Biochemist: The site combines exposed aromatic and aliphatic side chains with lysines and arginines, mostly on strands. How does a binder cover the greasy part while accommodating the charges?

Structural biologist: That is the problem here. The target is a T9SS type A sorting domain-containing protein from a candidate division WOR-3 bacterium, possibly a single domain of it, and the binder is a nanobody. All structures and outcomes are computed, with none measured experimentally.

Biochemist: The target sequence is MGSDIGIEQTPEPTMAGALRLVIYPNPFGNHLEIKFQIPEQGVASSQKSVVSLKIYDATGRLVRCLALDAKRLAPVVWDGTDDSGRKLPAGIYFIRVESDEFKETEKVILLR

The starting nanobody is QVQLQESGGGLVQAGGSLRLSCAASGQTSSIDSMGWFRQAPGKEREFVALIDWIKGSTYYADSVQGRFTISRDNAETTVYLQMNSLKPEDTAVYYCAAIVEDEDSPPGFKLYWGQGTQVTVSS

The predicted pose of the binder on its target:
Amino acid sequence: MGSDIGIEQTPEPTMAGALRLVIYPNPFGNHLEIKFQIPEQGVASSQKSVVSLKIYDATGRLVRCLALDAKRLAPVVWDGTDDSGRKLPAGIYFIRVESDEFKETEKVILLR
Amino acid sequence: QVQLQESGGGLVQAGGSLRLSCAASGQTSSIDSMGWFRQAPGKEREFVALIDWIKGSTYYADSVQGRFTISRDNAETTVYLQMNSLKPEDTAVYYCAAIVEDEDSPPGFKLYWGQGTQVTVSS
């Protein structure tokens, strides 16, 4: 079963923004795309913090780690491989995106 | 804090069936999903099946799709794994898992595991 979550963007935030992850498809077989939604308009994005993207397996073991540019949070494509490019087994993974200002985790399911 | 107790494992001939049960106790209102993993000797623990607690959506590893069925009993906070058409390759210790959101921890979820129940499929 595909999981197009249909996540709504926050219509008009009036305070410091909460980062949301939009991940599609979930479950996935080959690739998924991770998009970042920042609902707060006008929040200064000149902060120098690094955004980390980490992927953990079901046992809590870190399998993938990326450092992202906080000023330009472009979509990330993940193909179900670890940091060495090796294919990961089918199962449950947790995508954690974190900076000084926010923490978000999404559960994803890799089916093969 | 969630505690998990599996039951239903045993010895069965190839082609046979078994039904595993996993009862959850403790802070069960916080469960996001429950599922089954398995581990054969000398191999890593591998995903078998998952059921989302709220939506009831089910997911299966390709190796068991069409043979295994995960289901739940809402009143008892219990998940089941009906295993049909068993093969010697299904021989493993089967572990129940409960997934609970824990935004302060890496990875942002906490997994609770049962102690496992042995399934042995003879040819």

Numbering is sequential along each chain, with no antibody scheme. How do they meet?

Structural biologist: The binder's framework, CDR2 and CDR3 cover target Ile92, Phe94 and Ile109, while binder Asp32 and Asp52 form salt bridges with target Lys107. Each trial mutates the incumbent, the best binder so far.

Biochemist: The first trial takes aspartate 32 to valine and proline 106 to aspartate.

Structural biologist: It ranks worse. In CDR3, Asp106 trades proline's packing against target Tyr56 for a hydrogen bond and pairs with target Arg96, but sits near the like-charged target Glu98. In CDR1, valine forfeits the bridge to target Lys107. Either cost could outweigh the gains.

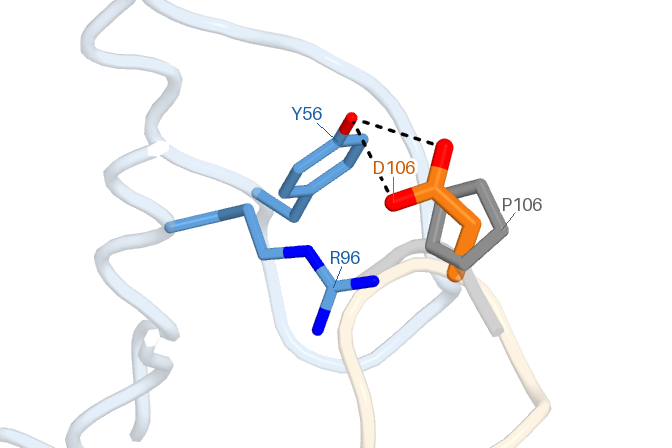
Proline 106 to aspartate beside target Tyr56 and Arg96, with the old side chain gray, the new orange and target residues blue. Dashes in these pictures mark polar contacts in a single prediction; the text follows the consensus of the predictions, so the two can differ.

Biochemist: Serine 57 to alanine, with phenylalanine 109 to aspartate?

Structural biologist: The rank is essentially unchanged, so the incumbent stays. Position 57 in CDR2 hardly touches the target anyway. In CDR3, aspartate gives up the ring's contacts with target Phe94, Thr105 and Lys107. Binder Lys110 now meets target Phe94, which may compensate.

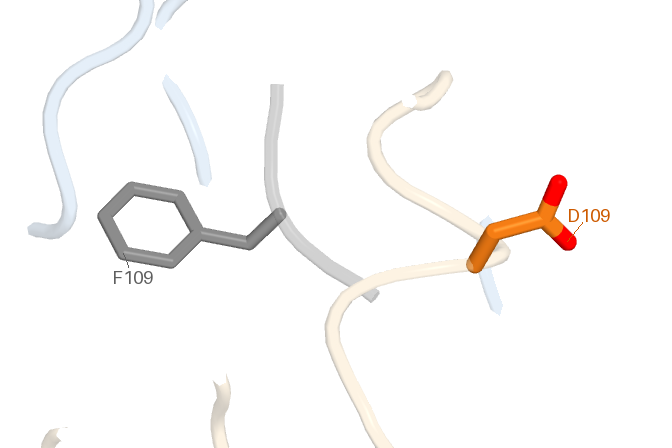
Phenylalanine 109 to aspartate, old binder overlaid on the new pose, with no target residue near enough to draw.

Biochemist: Leucine 50 to phenylalanine and tyrosine 59 to alanine?

Structural biologist: That underperforms in silico. Both CDR2 positions lose reach: Phe50 keeps target Ile92 but drops Ile109, and Ala59 keeps target Ile109 but drops Pro27. Thinner hydrophobic coverage is a plausible cause.

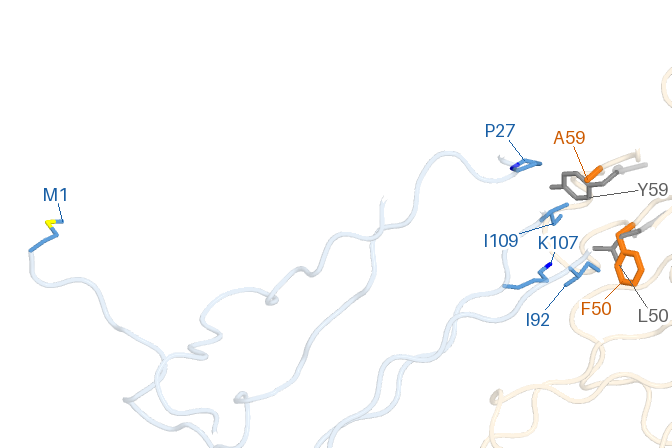
Tyrosine 59 to alanine and leucine 50 to phenylalanine, with target Pro27, Ile92 and Ile109.

Biochemist: Tyrosine 59 to phenylalanine, plus leucine 111 to aspartate?

Structural biologist: The pair ranks far lower. Phe59 preserves tyrosine's packing, whereas Asp111 in CDR3 stays by target Ala58 and loses Phe94. I suspect the cost of putting a carboxylate against nonpolar surface, though the missing hydroxyl could matter too.

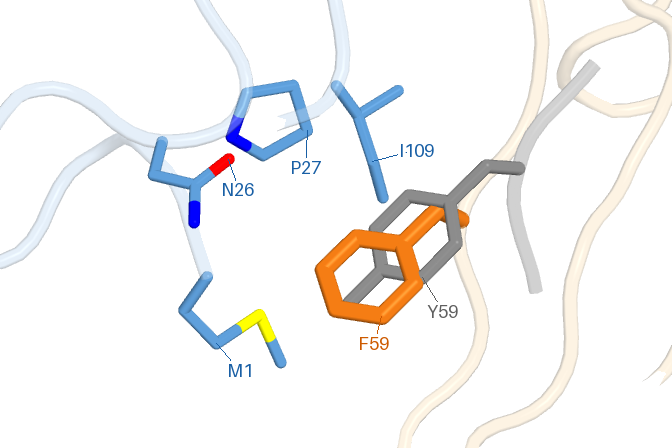
Tyrosine 59 to phenylalanine near target Asn26, Pro27 and Ile109.

Biochemist: Glutamate 101 to isoleucine and phenylalanine 109 to leucine?

Structural biologist: This outperforms the incumbent in silico and replaces it. Leu109 still covers target Phe94 and Thr105, though not Lys107, and neither residue at CDR3 position 101 makes a lasting contact. Binder Glu103 gains a salt bridge to target Arg96, which may offset lost packing around target Ile92.

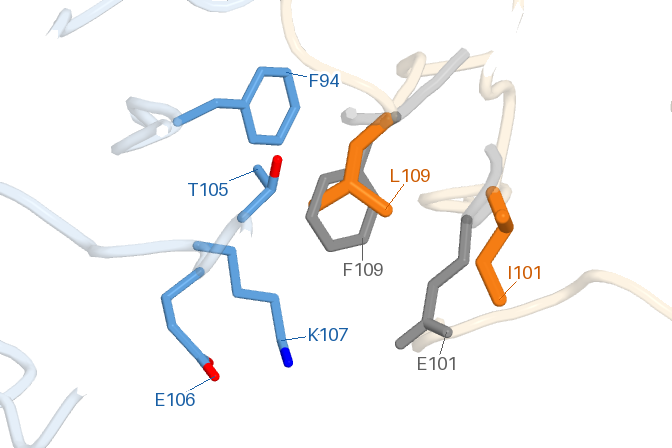
Phenylalanine 109 to leucine and glutamate 101 to isoleucine, with target Phe94, Thr105 and Lys107.

Biochemist: Serine 33 to aspartate, with leucine 111 to methionine?

Structural biologist: They are predicted to be very damaging, and no reliable complex emerges. Binder Ser33 in CDR1 lies against target Lys107, and binder Leu111 grazes target Ala58 and Ile92. A third carboxylate might crowd that lysine, but there are no trustworthy new contacts to check.

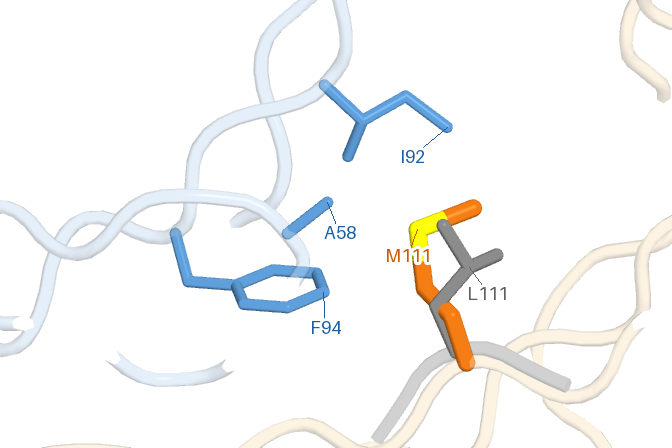
Leucine 111 to methionine, overlaid on the earlier pose beside target Ala58, Ile92 and Phe94.

Biochemist: Leucine 50 to tryptophan and leucine 111 to valine?

Structural biologist: Far worse in rank. Trp50 exchanges target Lys107 for Ile92, and Val111 rests against target Ala58 and Phe94. The binder moves, with its Tyr59 leaving target Ile109 and its Glu103 losing the salt bridge. The bulky indole may be displacing it.

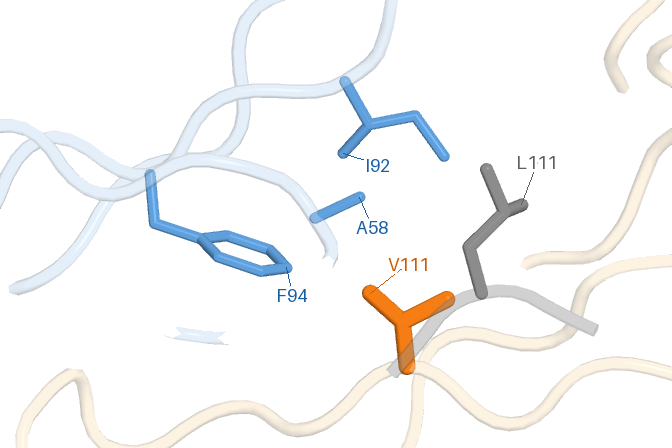
Leucine 111 to valine beside target Ala58, Ile92 and Phe94.

Biochemist: Tyrosine 59 to histidine, and isoleucine 99 to leucine?

Structural biologist: That ranks much lower. The smaller, more polar His59 loses target Ile109 and only brushes Asn26 and Pro27. In CDR3, Leu99 keeps target Phe94 and Lys107 but misses Ile92. Both loosen the hydrophobic cover, so either could contribute.

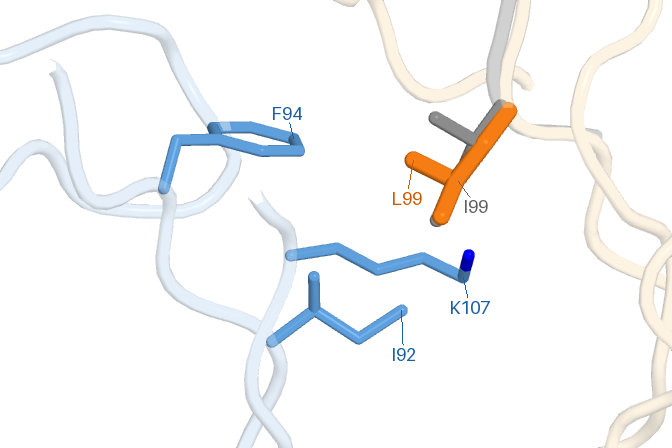
Isoleucine 99 to leucine, with target Ile92, Phe94 and Lys107.

Biochemist: What about tyrosine 59 to isoleucine with isoleucine 99 to arginine?

Structural biologist: It underperforms badly in silico, without a dependable binding arrangement. The mutations remove the ring lying against target Pro27 and put a positive charge where isoleucine meets target Ile92, Phe94 and Lys107. Repulsion from that lysine is conceivable.

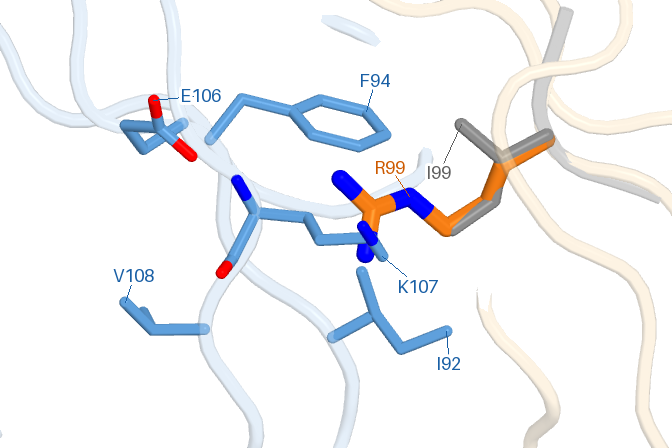
Isoleucine 99 to arginine, overlaid on the earlier pose near target Ile92, Phe94 and Lys107.

Biochemist: Proline 107 to serine, and leucine 109 to phenylalanine?

Structural biologist: Together they rank worse. Phe109 touches the same target residues as leucine. Ser107 in CDR3 retains target Tyr56 and Phe94 but loses a backbone hydrogen bond to target Arg96. Proline's rigidity may help hold this loop in shape.

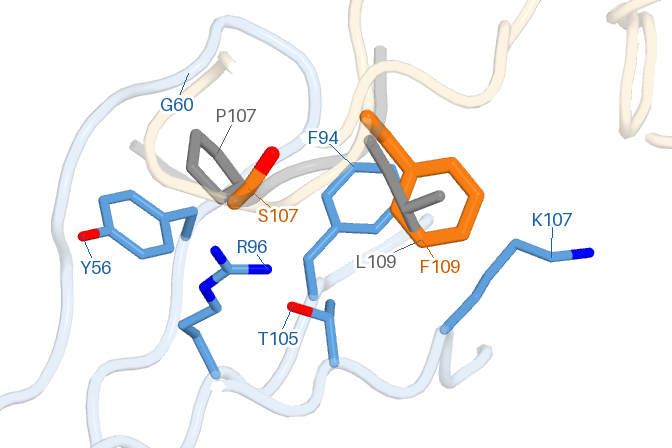
Proline 107 to serine and leucine 109 to phenylalanine, with target Tyr56, Phe94, Arg96 and Thr105.

Biochemist: Aspartate 32 to leucine and leucine 50 to methionine?

Structural biologist: The prediction is severe damage, with no credible placement of the binder. Leu32 cannot form aspartate's bridge to target Lys107, and flexible methionine replaces a leucine touching that lysine and target Ile109. Their effects cannot be separated.

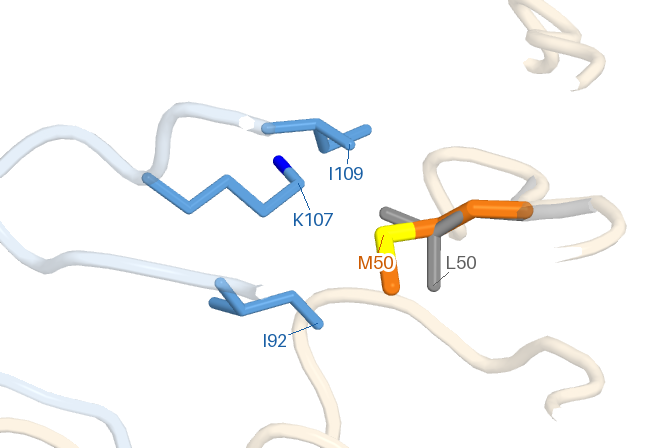
Leucine 50 to methionine, overlaid on the earlier pose by target Ile92, Lys107 and Ile109.

Biochemist: Leucine 109 to valine, together with leucine 111 to tryptophan?

Structural biologist: This ranks far lower, and the complex is too uncertain to read. Valine shortens the side chain covering target Phe94 and Thr105, while tryptophan adds bulk near target Ala58. A gap beside a clash is one possibility.

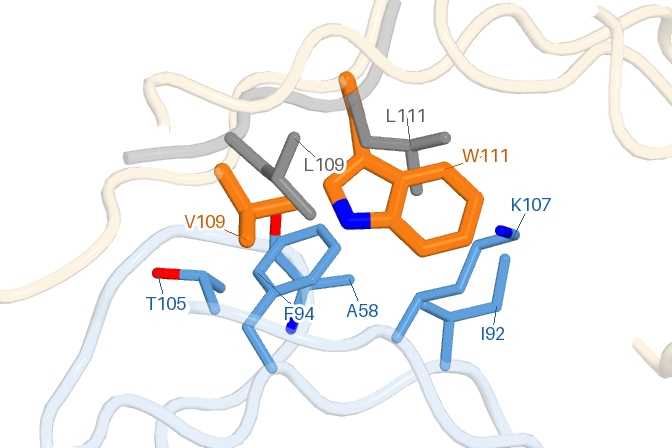
Leucine 109 to valine and leucine 111 to tryptophan, overlaid on the earlier pose near target Ala58, Phe94 and Thr105.

Biochemist: Tryptophan 53 to phenylalanine, and leucine 109 to phenylalanine?

Structural biologist: These are predicted to be advantageous, giving a new incumbent. The binder resettles, Phe109 adds target Tyr56 and Gly60 to Phe94 and Thr105, and its framework regains packing around target Ala58 and Ile92. Position 53 in CDR2 has no persistent contact before or after. The ring's wider reach may help, but it also features in a losing pair, so context matters.

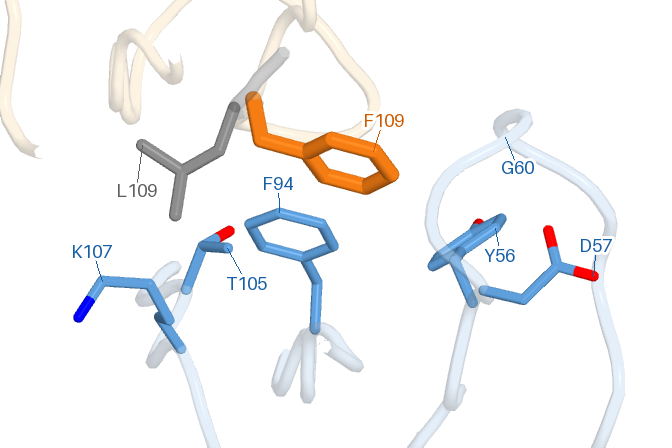
Leucine 109 to phenylalanine among target Tyr56, Gly60, Phe94 and Thr105.

Biochemist: Aspartate 32 to glutamate, with phenylalanine 109 to valine?

Structural biologist: Much worse in rank. Glu32 preserves the bridge to target Lys107, but Val109 reaches only target Phe94, and binder Ile101 and Glu103 lose packing too. Valine may be too small to support the surrounding loop in this pose.

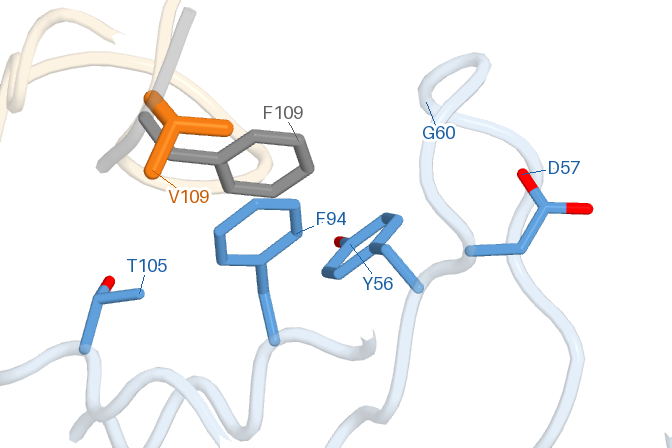
Phenylalanine 109 to valine, with target Tyr56, Gly60, Phe94 and Thr105.

Biochemist: Isoleucine 99 to leucine and leucine 111 to glycine?

Structural biologist: They are predicted to be tolerated, ranking about level, and are not carried forward. Leu99 keeps target Ile92 and Phe94. Gly111 loses target Phe94 and just skims Ala58, while binder Trp113 picks up target Thr59. Position 111 apparently needs little bulk.

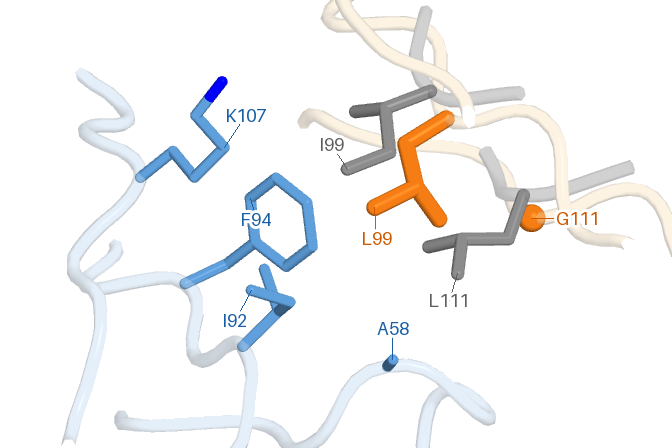
Isoleucine 99 to leucine and leucine 111 to glycine, with target Ala58, Ile92 and Phe94.

Biochemist: Glutamate 103 to asparagine, and phenylalanine 109 to leucine?

Structural biologist: That underperforms heavily in silico. Neutral Asn103 keeps the hydrogen bonds but cannot form the salt bridge with target Arg96, and Leu109 retains only target Phe94. Since leucine there features in an earlier gain, I suspect the lost charge, without being able to isolate it.

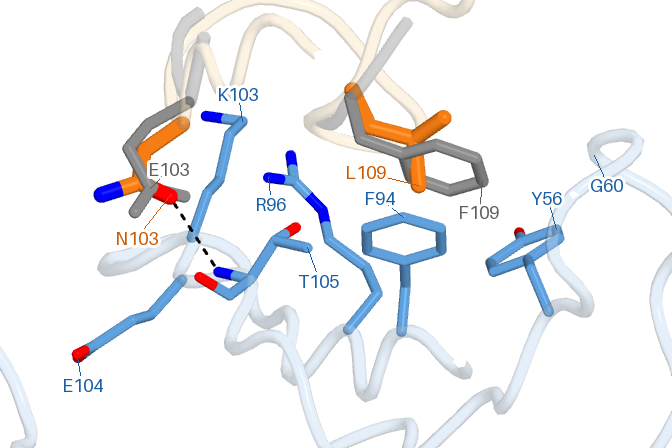
Glutamate 103 to asparagine and phenylalanine 109 to leucine, with target Phe94, Arg96 and Thr105.

Biochemist: Leucine 50 to tryptophan, with isoleucine 99 to phenylalanine?

Structural biologist: It ranks far below the incumbent. Trp50 still touches target Ile92, but Phe99 leaves that residue for target Lys107, and binder Asp32 loses its bridge to the lysine. The larger rings may crowd this ion pair.

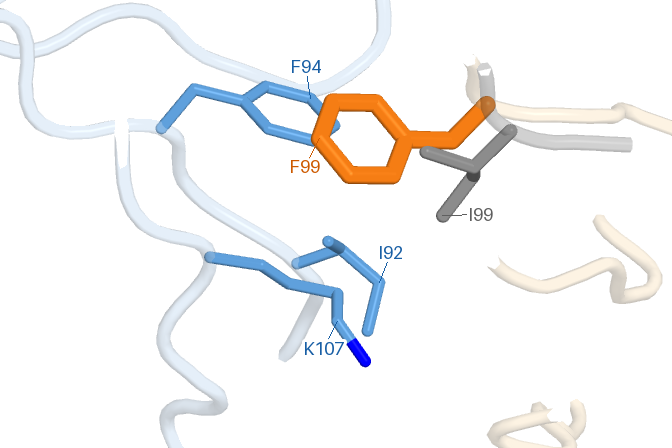
Isoleucine 99 to phenylalanine near target Ile92, Phe94 and Lys107.

Biochemist: Isoleucine 99 to glycine and phenylalanine 109 to tyrosine?

Structural biologist: These are predicted to be strongly damaging. Gly99 abandons target Ile92 and Phe94, probably leaving a hollow. Tyr109 loses target Tyr56 and Gly60, and binder Glu103 no longer forms its salt bridge with target Arg96.

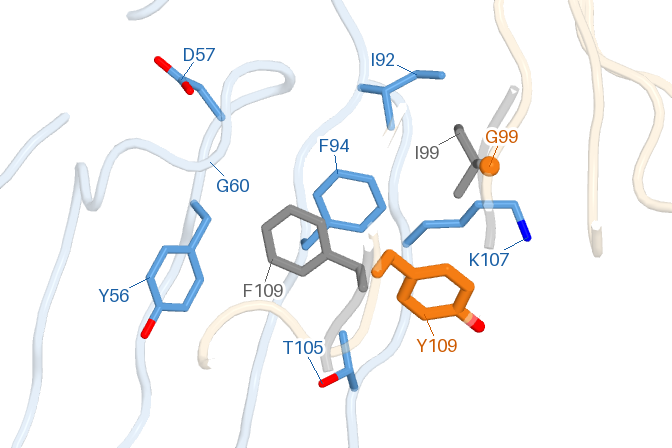
Phenylalanine 109 to tyrosine and isoleucine 99 to glycine, with target Tyr56, Ile92 and Phe94.

Biochemist: Threonine 28 to isoleucine, and leucine 111 to valine?

Structural biologist: This ranks higher and becomes the incumbent. Val111 keeps leucine's contacts with target Ala58 and Phe94, position 28 in CDR1 stays out of steady contact, and binder Ile99 loses target Ile92. The contacts don't explain the gain, though it makes Trp50 the likelier culprit in valine's earlier pairing.

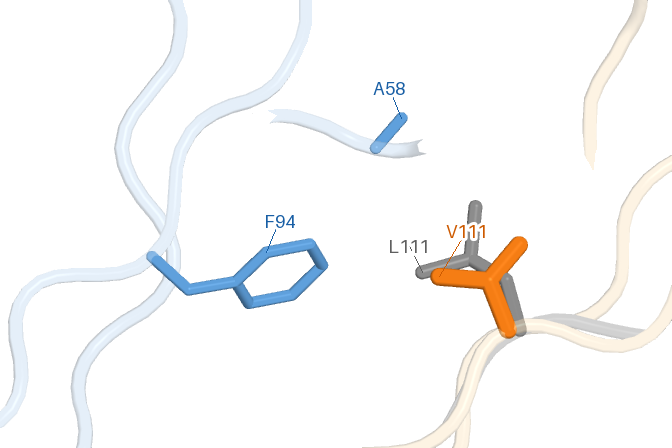
Leucine 111 to valine beside target Ala58 and Phe94.

Biochemist: Which design is best overall?

Structural biologist: That last one, which ranks far better than the start and has a confidently predicted interface. It carries threonine 28 to isoleucine, tryptophan 53 to phenylalanine, glutamate 101 to isoleucine and leucine 111 to valine, with phenylalanine restored at 109.

Its sequence is QVQLQESGGGLVQAGGSLRLSCAASGQISSIDSMGWFRQAPGKEREFVALIDFIKGSTYYADSVQGRFTISRDNAETTVYLQMNSLKPEDTAVYYCAAIVIDEDSPPGFKVYWGQGTQVTVSS

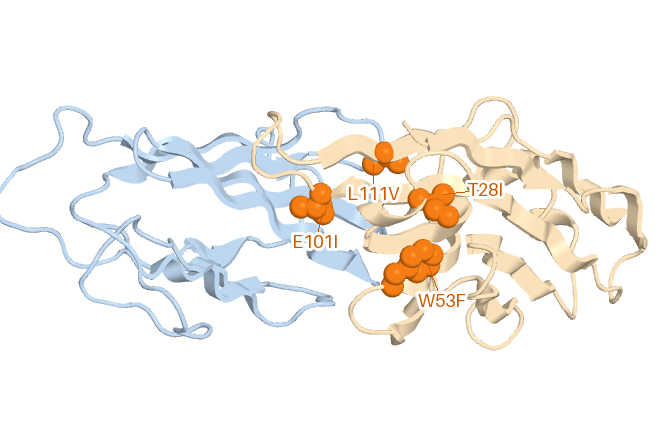
The final complex, target pale blue and binder pale orange, with side chains that differ from the start as orange spheres.

Biochemist: So what does this target want from a binder?

Structural biologist: The predictions favor a close-fitting hydrophobic center with acidic partners for the surrounding positive charges. Binder Phe37, Phe47 and Leu50 cover target Ile92, while aliphatic residues at 99 and 101 and a compact valine at 111 meet target Phe94. Binder Phe109 and Pro107 reach target Tyr56, although that phenylalanine's value depends on context, and binder Tyr59 spans target Pro27 and Ile109. Binder Asp32 and Asp52 pair with target Lys107, binder Glu103 with target Arg96, and binder Glu44 with target Arg61.

Because mutations come in pairs, the warnings are inferences. The predictions disfavor removing the binder's charge at 32 or 103, replacing its Tyr59 or Pro107, or putting tryptophan at 50, glycine, arginine or phenylalanine at 99, valine at 109, or aspartate, methionine or tryptophan at 111.